The chemical problem at this site on subunit C of NADH-quinone oxidoreductase, from the TACK group of archaea, was how to cover a mixed surface. The exposed face of a β-sheet, adjoining helices and long loops set aliphatic and aromatic side chains among charged ones, and a binder had to bury the former without stranding the latter. The starting point was a three-helix minibinder of 65 residues. Every structure and outcome described here was computed rather than measured.

Target sequence: MGLLKVEEEVVETLKRTFPEYVVEAKVQREKRVTVVVKRERLVEIARFLRDNLQFDHIASVSGVDYPEKNEFMVVYHVWSIPKKVLVALKTSVPRDNPHLSSLISVWEGVNYFERETWEMFGIIFDGHPNLSRFLLPEDWDRGFPFRKDFKLRTKPE

Starting binder sequence: QRNRRIKLTPESIEKLLERHKKYDDDDEVDEAFDRLFSKFPTIEEFRKYMQEVRKAFRKFLKNNQ

The two are predicted to dock like this:
């Protein structure tokens, strides 16, 4: 038995450390790991990625609207310089109660990404210090542009 | 590699905004991110580019309200 590749070690470590909260963890491709977690341990898992696995660099936060599942998914892309590995850290929230803890305490670089995600989807990042609009006009009242049922040029009803 | 950044033209902005609209699933999010991220030699250069994308996106949203 030889040494695991870096990606496999990340996957194994996450599964071992958070067995009930890691829904899925796999090597998606060379130097890219995908991890789906329950939102209840998101901050703890993110902090573990940063502190124990050297994922110091947040690259993006994105959202996906799954109306058929009544969920949103939030995707964090996090980079480790020493490992040269990217983790796609994913978690789902109910569409009708779309809350998760902000990761601002883990990676300061999520600040504007979480604001953008809130503006576009209405996903609420609890504990974010300033969850307010900066992309959309301040008087915007037309809902959330990245939801699959949004119509950009439809008059409000 | 010296200059692999995407140039922001009206057509490239249109494509970026299309990619920011409504991804069908999280695999599409990942594929778009992976393709873009691989074009930058450092995370710092990637971050600078993403700041310019955000500025372009904000301008687009103001003009198409």
């Amino acid at each position: 038995m030889g040494l695991l590749k870096v990606e496999e070690e990340v996957v194994e470590t996450l599964k071992r450390t958070f067995p009930e909260y890691v829904v899925e963890a796999k090597v998606q491709r060379e130097k890219r790991v995908t991890v789906v977690v329950k939102r209840e341990r998101l901050v703890e898992i993110a902090r573990f990625l940063r502190d124990n696995l050297q994922f110091d660099h947040i690259a993006s936060v994105s959202g996906v609207d799954y109306p058929e599942k009544n969920e949103f998914m939030v995707v964090y892309h996090v980079w480790s310089i020493p490992k040269k590995v990217l983790v796609a850290l994913k978690t789902s929230v109910p569409r009708d109660n779309p809350h998760l803890s902000s990761l601002i305490s883990v990676w300061e670089g999520v600040n504007y990404f979480e604001r953008e995600t809130w503006e576009m989807f209405g996903i609420i990042f609890d504990g974010h210090p300033n969850l307010s609009r900066f992309l959309l006009p301040e008087d915007w009242d037309r809902g959330f542009p990245f939801r699959k049922d949004f119509k950009l040029r439809t008059k409000p009803e | 590699q010296r200059n692999r950044r995407i140039k922001l033209t009206p057509e490239s902005i249109e494509k970026l905004l299309e990619r920011h609209k409504k991804y069908d699933d999280d695999d599409e999010v990942d594929e778009a991110f992976d393709r873009l991220f691989s074009k930058f030699p450092t995370i710092e250069e990637f971050r600078k580019y993403m700041q310019e994308v955000r500025k372009a996106f904000r301008k687009f949203l103001k003009n198409n309200q």

The first design carried p.Leu17Val in helix 1, and its predicted binding was impaired. Leu17 had made no steady contact, and valine only grazed target Phe146, while binder Lys22 lost its hold on target Phe146 and Arg147. Valine is a poorer helix former, but the contacts offered no clear explanation, and the parent sequence was kept.

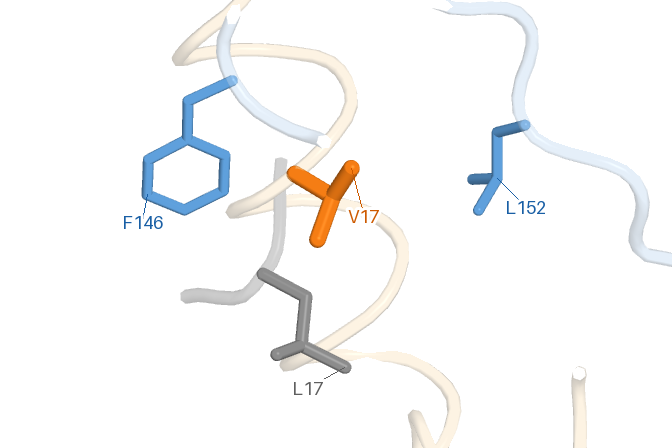
The p.Leu17Val substitution near target Phe146 and Leu152, with the old side chain gray, the new one orange and target residues blue. These views use one predicted model apiece and draw its polar contacts as dashes; only those that persist from model to model count as bonds in the text.

With p.His20Phe, p.Phe33Tyr and p.Asp34Arg installed, the binder was predicted to be far inferior. No reliable pose emerged. In the parent sequence, Phe33 on helix 2 lay against target Ala59, Ser60, His77 and Leu86, and Asp34 paired with target Arg29 and Arg32. A buried hydroxyl or charge repulsion could each have hurt.

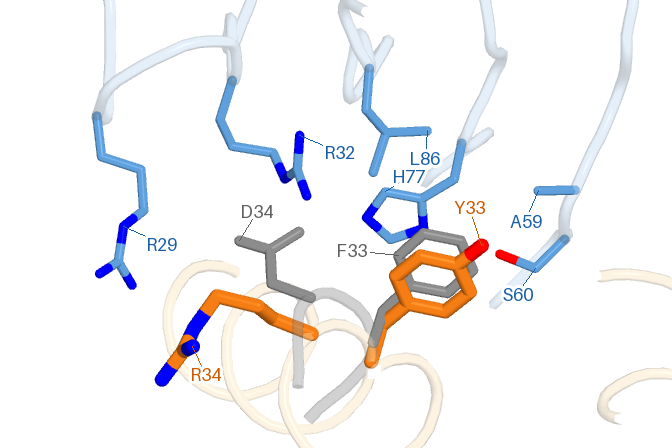
The p.Phe33Tyr and p.Asp34Arg substitutions with target Arg29, Arg32, Ala59, Ser60, His77 and Leu86.

Next came p.Asp25Asn, p.Asp30Glu and p.Phe33Gln, which greatly underperformed the parent sequence in predicted binding. Again the binder could not be placed with confidence. Glutamine removed the ring from the sheet, and glutamate lengthened an acid that had engaged target Arg32, His77 and Lys90; their effects could not be separated.

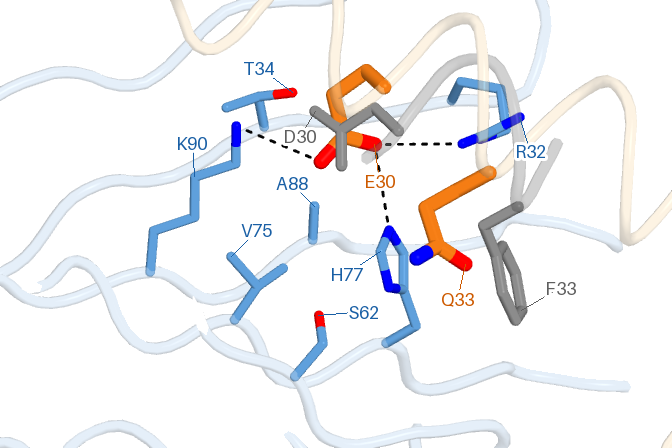
The p.Asp30Glu and p.Phe33Gln substitutions near target Arg32, Val75, His77 and Lys90.

With p.Tyr23Gln, p.Asp25Ile, p.Phe37Leu and p.Gln65Trp, the binder was expected to bind much less tightly. Among the residues replaced, Asp25 had rested on target Tyr66, Phe37 on target Trp79, and Gln65 on target Pro137 and Trp140. Without a trustworthy pose, the cause remained open.

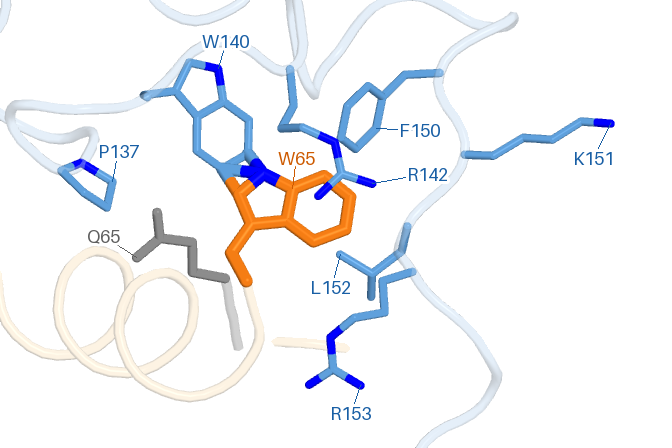
The p.Gln65Trp substitution near target Pro137, Trp140 and Arg142.

Together, p.Ile43Phe, p.Arg54Trp and p.Leu61Phe on helix 3 left the design a stronger binder in prediction. Phe43 added target Ile58 to its existing neighbours, His57 and Ala59. Trp54 exchanged a salt bridge with target Glu116 for a hydrogen bond and spread across target Tyr112, Phe113, Phe134 and Leu135. Phe61 reached beyond target Leu136 to Met120, Trp140 and Pro145. The larger rings probably buried more nonpolar surface, though none could be credited alone. This became the parent sequence.

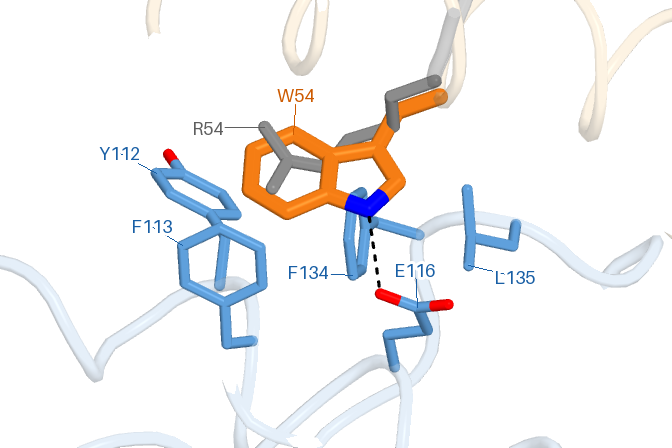
The p.Arg54Trp substitution with target Tyr112, Phe113, Glu116, Phe134 and Leu135.

Modelled binding strength for p.Tyr23Ser, p.Phe43Val, p.Phe57Ile and p.Arg58Gln seemed about level with the parent sequence. Ser23 kept a backbone hydrogen bond to target Lys148, and Gln58 still bonded to the backbone of target Phe134. Val43 traded target Ile58 for Trp79, while Ile57 lost target Phe146 but held Leu135. These positions apparently tolerated smaller residues, but the set was not adopted.

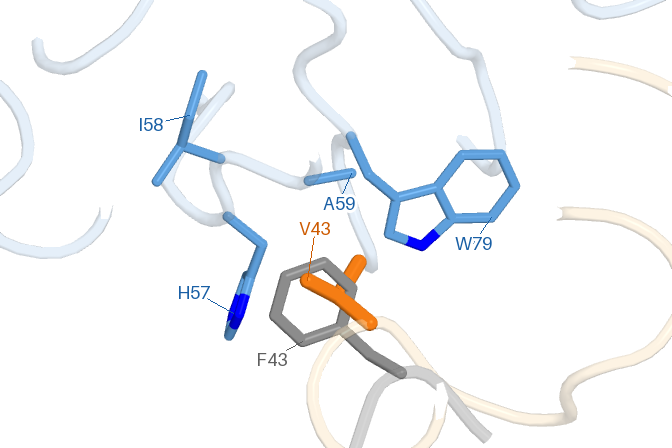
The p.Phe43Val substitution with target His57, Ile58, Ala59 and Trp79.

Predicted binding of the p.Asn64Gln design was essentially unchanged. Near the end of helix 3, glutamine retained the backbone hydrogen bond to target Arg142 and additionally reached target Trp140, Leu152 and Arg153. Such peripheral contacts may have been too exposed to matter, and asparagine stayed.

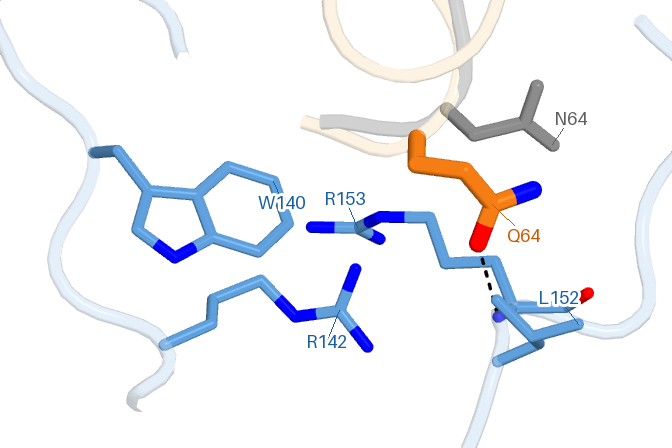
The p.Asn64Gln substitution with target Trp140, Arg142, Leu152 and Arg153.

Once p.Phe33Met, p.Phe37Leu, p.Arg58Trp and p.Lys62Leu were installed, the model gave a far inferior binder. The pose shifted. Met33 lost target Ser60 and Leu86, Leu37 moved from target Trp79 to Leu86, and Trp58 gave up the hydrogen bond to the backbone of target Phe134. Leu62 found no steady partner. Losing two rings plausibly unseated helix 2, although the change at binder position 58 may have contributed.

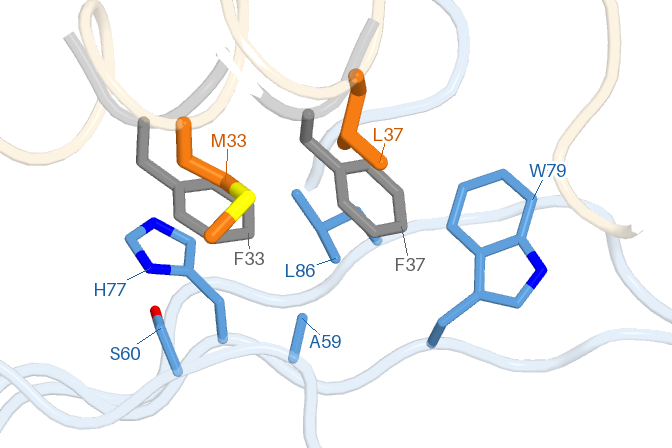
The p.Phe33Met and p.Phe37Leu substitutions with target Ala59, Ser60, His77, Trp79 and Leu86.

The design carrying p.Val29Tyr alone outperformed the parent sequence in predicted binding. Valine on helix 2 had touched only target Val64, whereas tyrosine covered target Ser62, Val64, Val75 and His77. Binder His20 also gained contacts with target Gly63 and Phe121. The ring appeared to fill space left vacant over the sheet, and Tyr29 was carried forward.

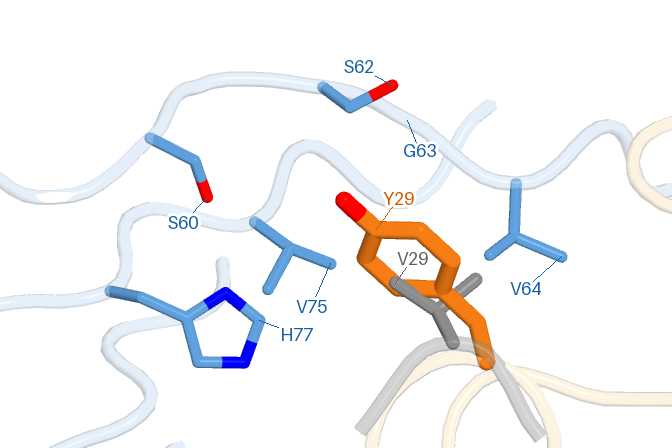
The p.Val29Tyr substitution with target Ser62, Val64, Val75 and His77.

With p.Phe57Tyr, the binder was expected to bind about as tightly. Either ring lay against target Leu135 and Phe146, and the added hydroxyl found no target partner. Phenylalanine was retained.

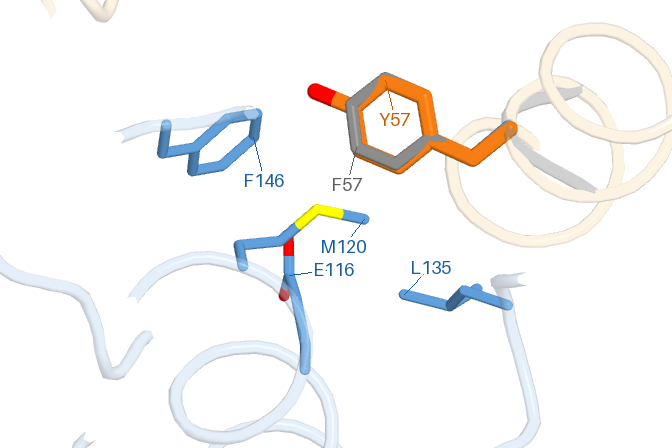
The p.Phe57Tyr substitution near target Met120, Leu135 and Phe146.

Combining p.Lys21Gln, p.Asp25Ser and p.Asn64Gln left a roughly equal binder in the model. Gln21 replaced lysine's packing along the target loop from Phe146 to Phe150 with additional hydrogen bonds to that loop's backbone. Ser25 only brushed target Tyr66, and Gln64 again reached target Trp140 and Arg153. Gains and losses may have cancelled, and the parent sequence stood.

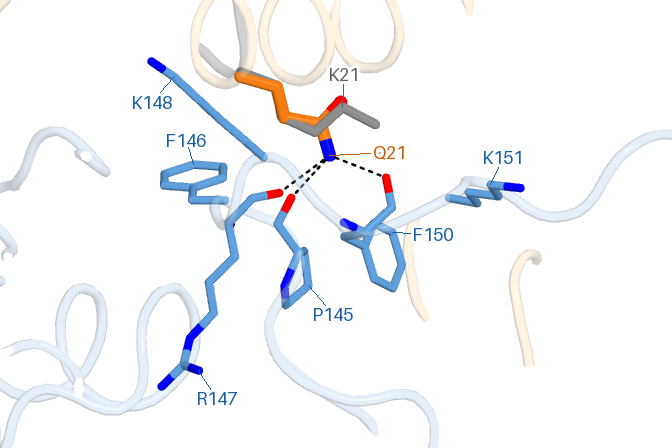
The p.Lys21Gln substitution with target Pro145, Phe146, Arg147, Lys148 and Phe150.

Computed binding strength for p.Asp27His, p.Asp34Gly, p.Phe43Leu and p.Phe61His seemed lower than for the parent sequence. His27 lost the salt bridge to target Lys90, and Gly34 those to target Arg29 and Arg32, although binder Glu31 took over both arginines. Leu43 kept only target His57, and His61 lost target Met120, Trp140 and Pro145. Thinner packing and a helix-weakening glycine were both plausible causes.

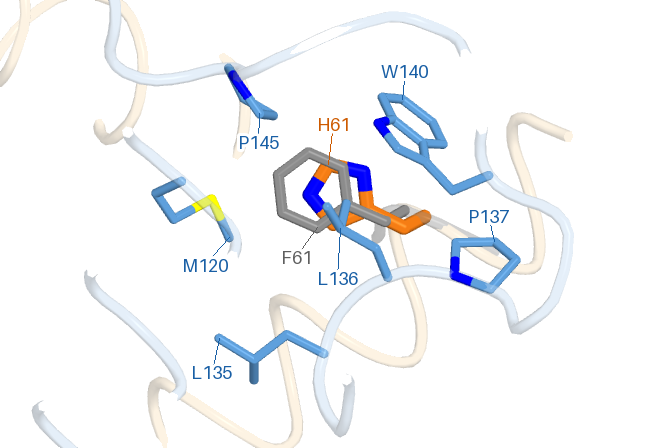
The p.Phe61His substitution with target Met120, Leu136, Pro137, Trp140 and Pro145.

For p.Asp26Ala, predicted binding was about unchanged. Alanine, at the start of helix 2, lost the salt bridge to target Lys90, the side-chain hydrogen bond to target Tyr66 and packing on target Val64 and Met73. Its backbone bond to Tyr66 survived. The carboxylate seemed dispensable, perhaps because binder Asp27 and Asp30 also lay near that lysine, but it stayed in the parent sequence.

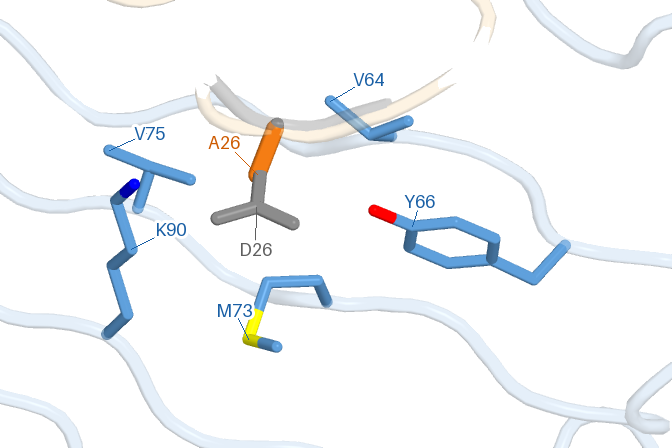
The p.Asp26Ala substitution with target Val64, Tyr66, Met73 and Lys90.

With p.Lys21Asp, p.Asp26Met and p.Asp34Glu in place, the binder was predicted to be inferior. Asp21 scarcely reached the target loop and lost the hydrogen bond to the backbone of Phe150. Met26 traded its side-chain polar contacts for packing on target Val75, and Glu34 kept a salt bridge to target Arg29 but not Arg32. Since alanine had been tolerated at binder position 26, the lost loop contacts were a likelier cause than the missing acid.

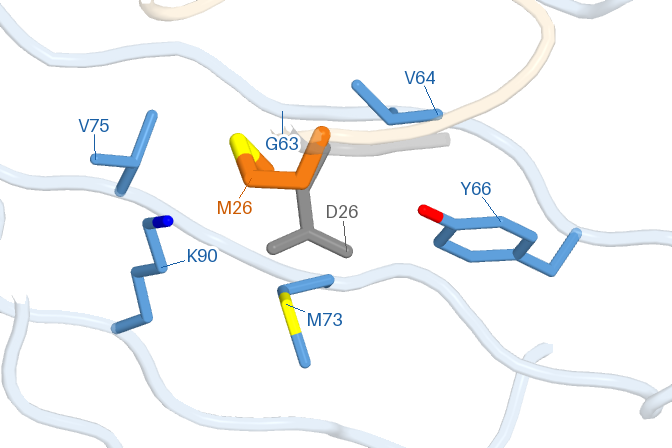
The p.Asp26Met substitution with target Val64, Tyr66, Met73, Val75 and Lys90.

A design bearing p.Leu17Gln, p.Lys21Tyr, p.Asp25Ser and p.Phe60Leu fell far short of the parent sequence in modelled binding. The binder shifted on the target. Leu17, which by then rested on target Pro145 and Phe146, gave way to a glutamine without steady contacts. Tyr21 lost the bond to target Phe150, and Leu60 let go of target Leu152. Ser25 had been tolerated earlier, so a weakened grip on this loop was the likelier explanation.

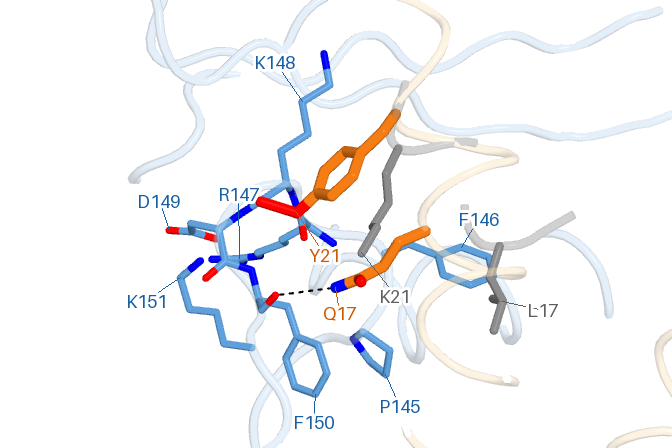
The p.Lys21Tyr and p.Leu17Gln substitutions beside the target loop from Pro145 to Lys151.

With p.His20Arg, p.Asp25Ser, p.Asp34Met and p.Met50Arg, the binder was expected to bind more tightly. Arg50 kept methionine's contact with target Phe113 and added a salt bridge to target Glu116. Arg20 stayed on target Phe146 and hydrogen-bonded to target Ser62 instead of Gly63. Met34 lay against target Arg32 and Leu86, while binder Glu31 paired with target Arg29 and Arg32; Ser25 made little contact. Adding packing while keeping charges paired may explain the gain, and all four substitutions entered the parent sequence.

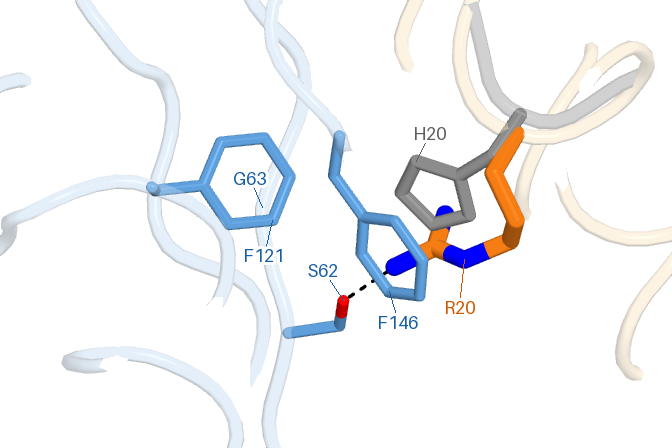
The p.His20Arg substitution with target Ser62, Gly63, Phe121 and Phe146.

Introducing p.Glu14Arg, p.Lys21Gln, p.Arg47Tyr and p.Asn64Gln left an about equally good binder in prediction. Arg14 and Gln64 each bonded to the backbone of target Arg153, and Gln21 preserved the bond to target Phe150. Tyr47 stayed on target Phe113 but lost the bond to the backbone of target Ile58. With no net benefit, none was kept.

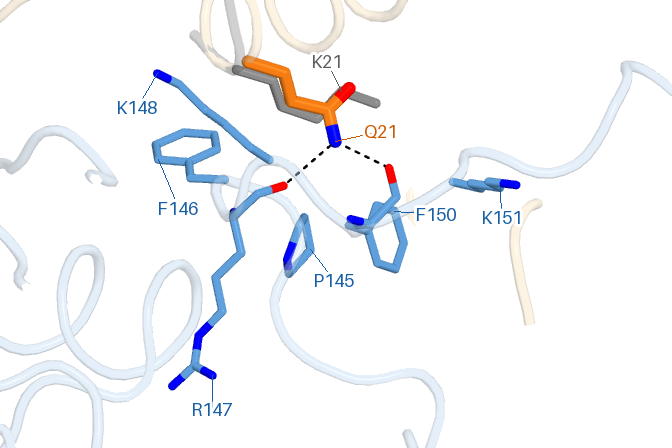
The p.Lys21Gln substitution with target Arg147, Lys148 and Phe150.

Predicted binding strength for p.Phe33Trp, p.Phe61Lys and p.Gln65His seemed far lower than for the parent sequence. No dependable pose was found. Tryptophan may have been too large for the site on the sheet, and lysine would have brought a charge among target Met120, Leu136, Trp140 and Pro145.

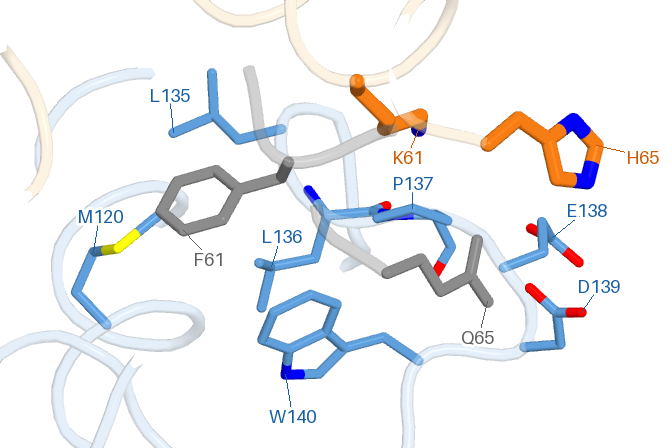
The p.Phe61Lys and p.Gln65His substitutions, laid onto the parent sequence's pose, near target Met120, Leu136, Pro137, Asp139 and Trp140.

The best design overall therefore combined p.His20Arg, p.Asp25Ser, p.Val29Tyr, p.Asp34Met, p.Ile43Phe, p.Met50Arg, p.Arg54Trp and p.Leu61Phe. It was predicted to bind far better than the starting binder, with a confidently modelled interface.

Final binder sequence: QRNRRIKLTPESIEKLLERRKKYDSDDEYDEAFMRLFSKFPTFEEFRKYRQEVWKAFRKFFKNNQ

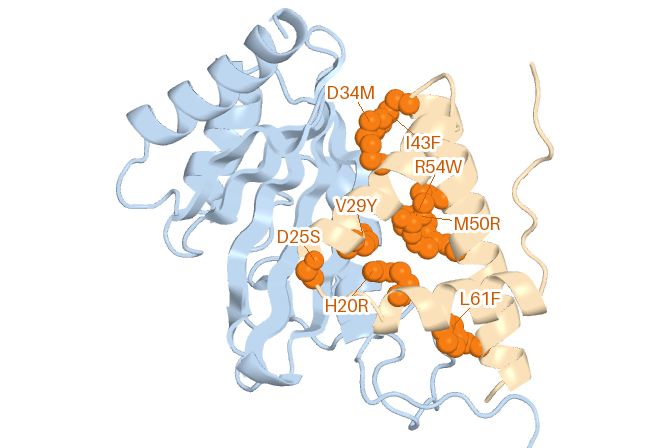
The whole final complex, with the target pale blue, the binder pale orange and side chains that differ from the start shown as orange spheres.

The predictions favored aromatic coverage of two target surfaces. On the sheet, binder Tyr29 spanned target Ser62, Val64, Val75 and His77, and was the only substitution to give a gain in isolation. Binder Phe33 and Phe37 continued that surface toward target Leu86 and Trp79. Over the target's helices and loops, the favored residues were Trp54, against target Tyr112, Phe113 and Phe134, and Phe61, against target Met120, Leu136, Trp140 and Pro145. Binder positions 43 and 57 accepted smaller nonpolar side chains.

Around these rings, the models favored binder Arg50 opposite target Glu116, Arg20 reaching target Ser62, Met34 beside target Leu86, and acids facing target Arg29, Arg32 and Lys90, although Asp26 was expendable. Lysine or glutamine at binder position 21 held the backbone of target Phe150, with binder Leu17 and Phe60 supporting the same loop.

The predictions argued against replacing binder Phe33 or Phe37, placing polar residues at position 61, or loosening the hold of helix 1 on the target loop, though most of that evidence came from combined substitutions. Extra contacts from binder position 64 brought no predicted benefit.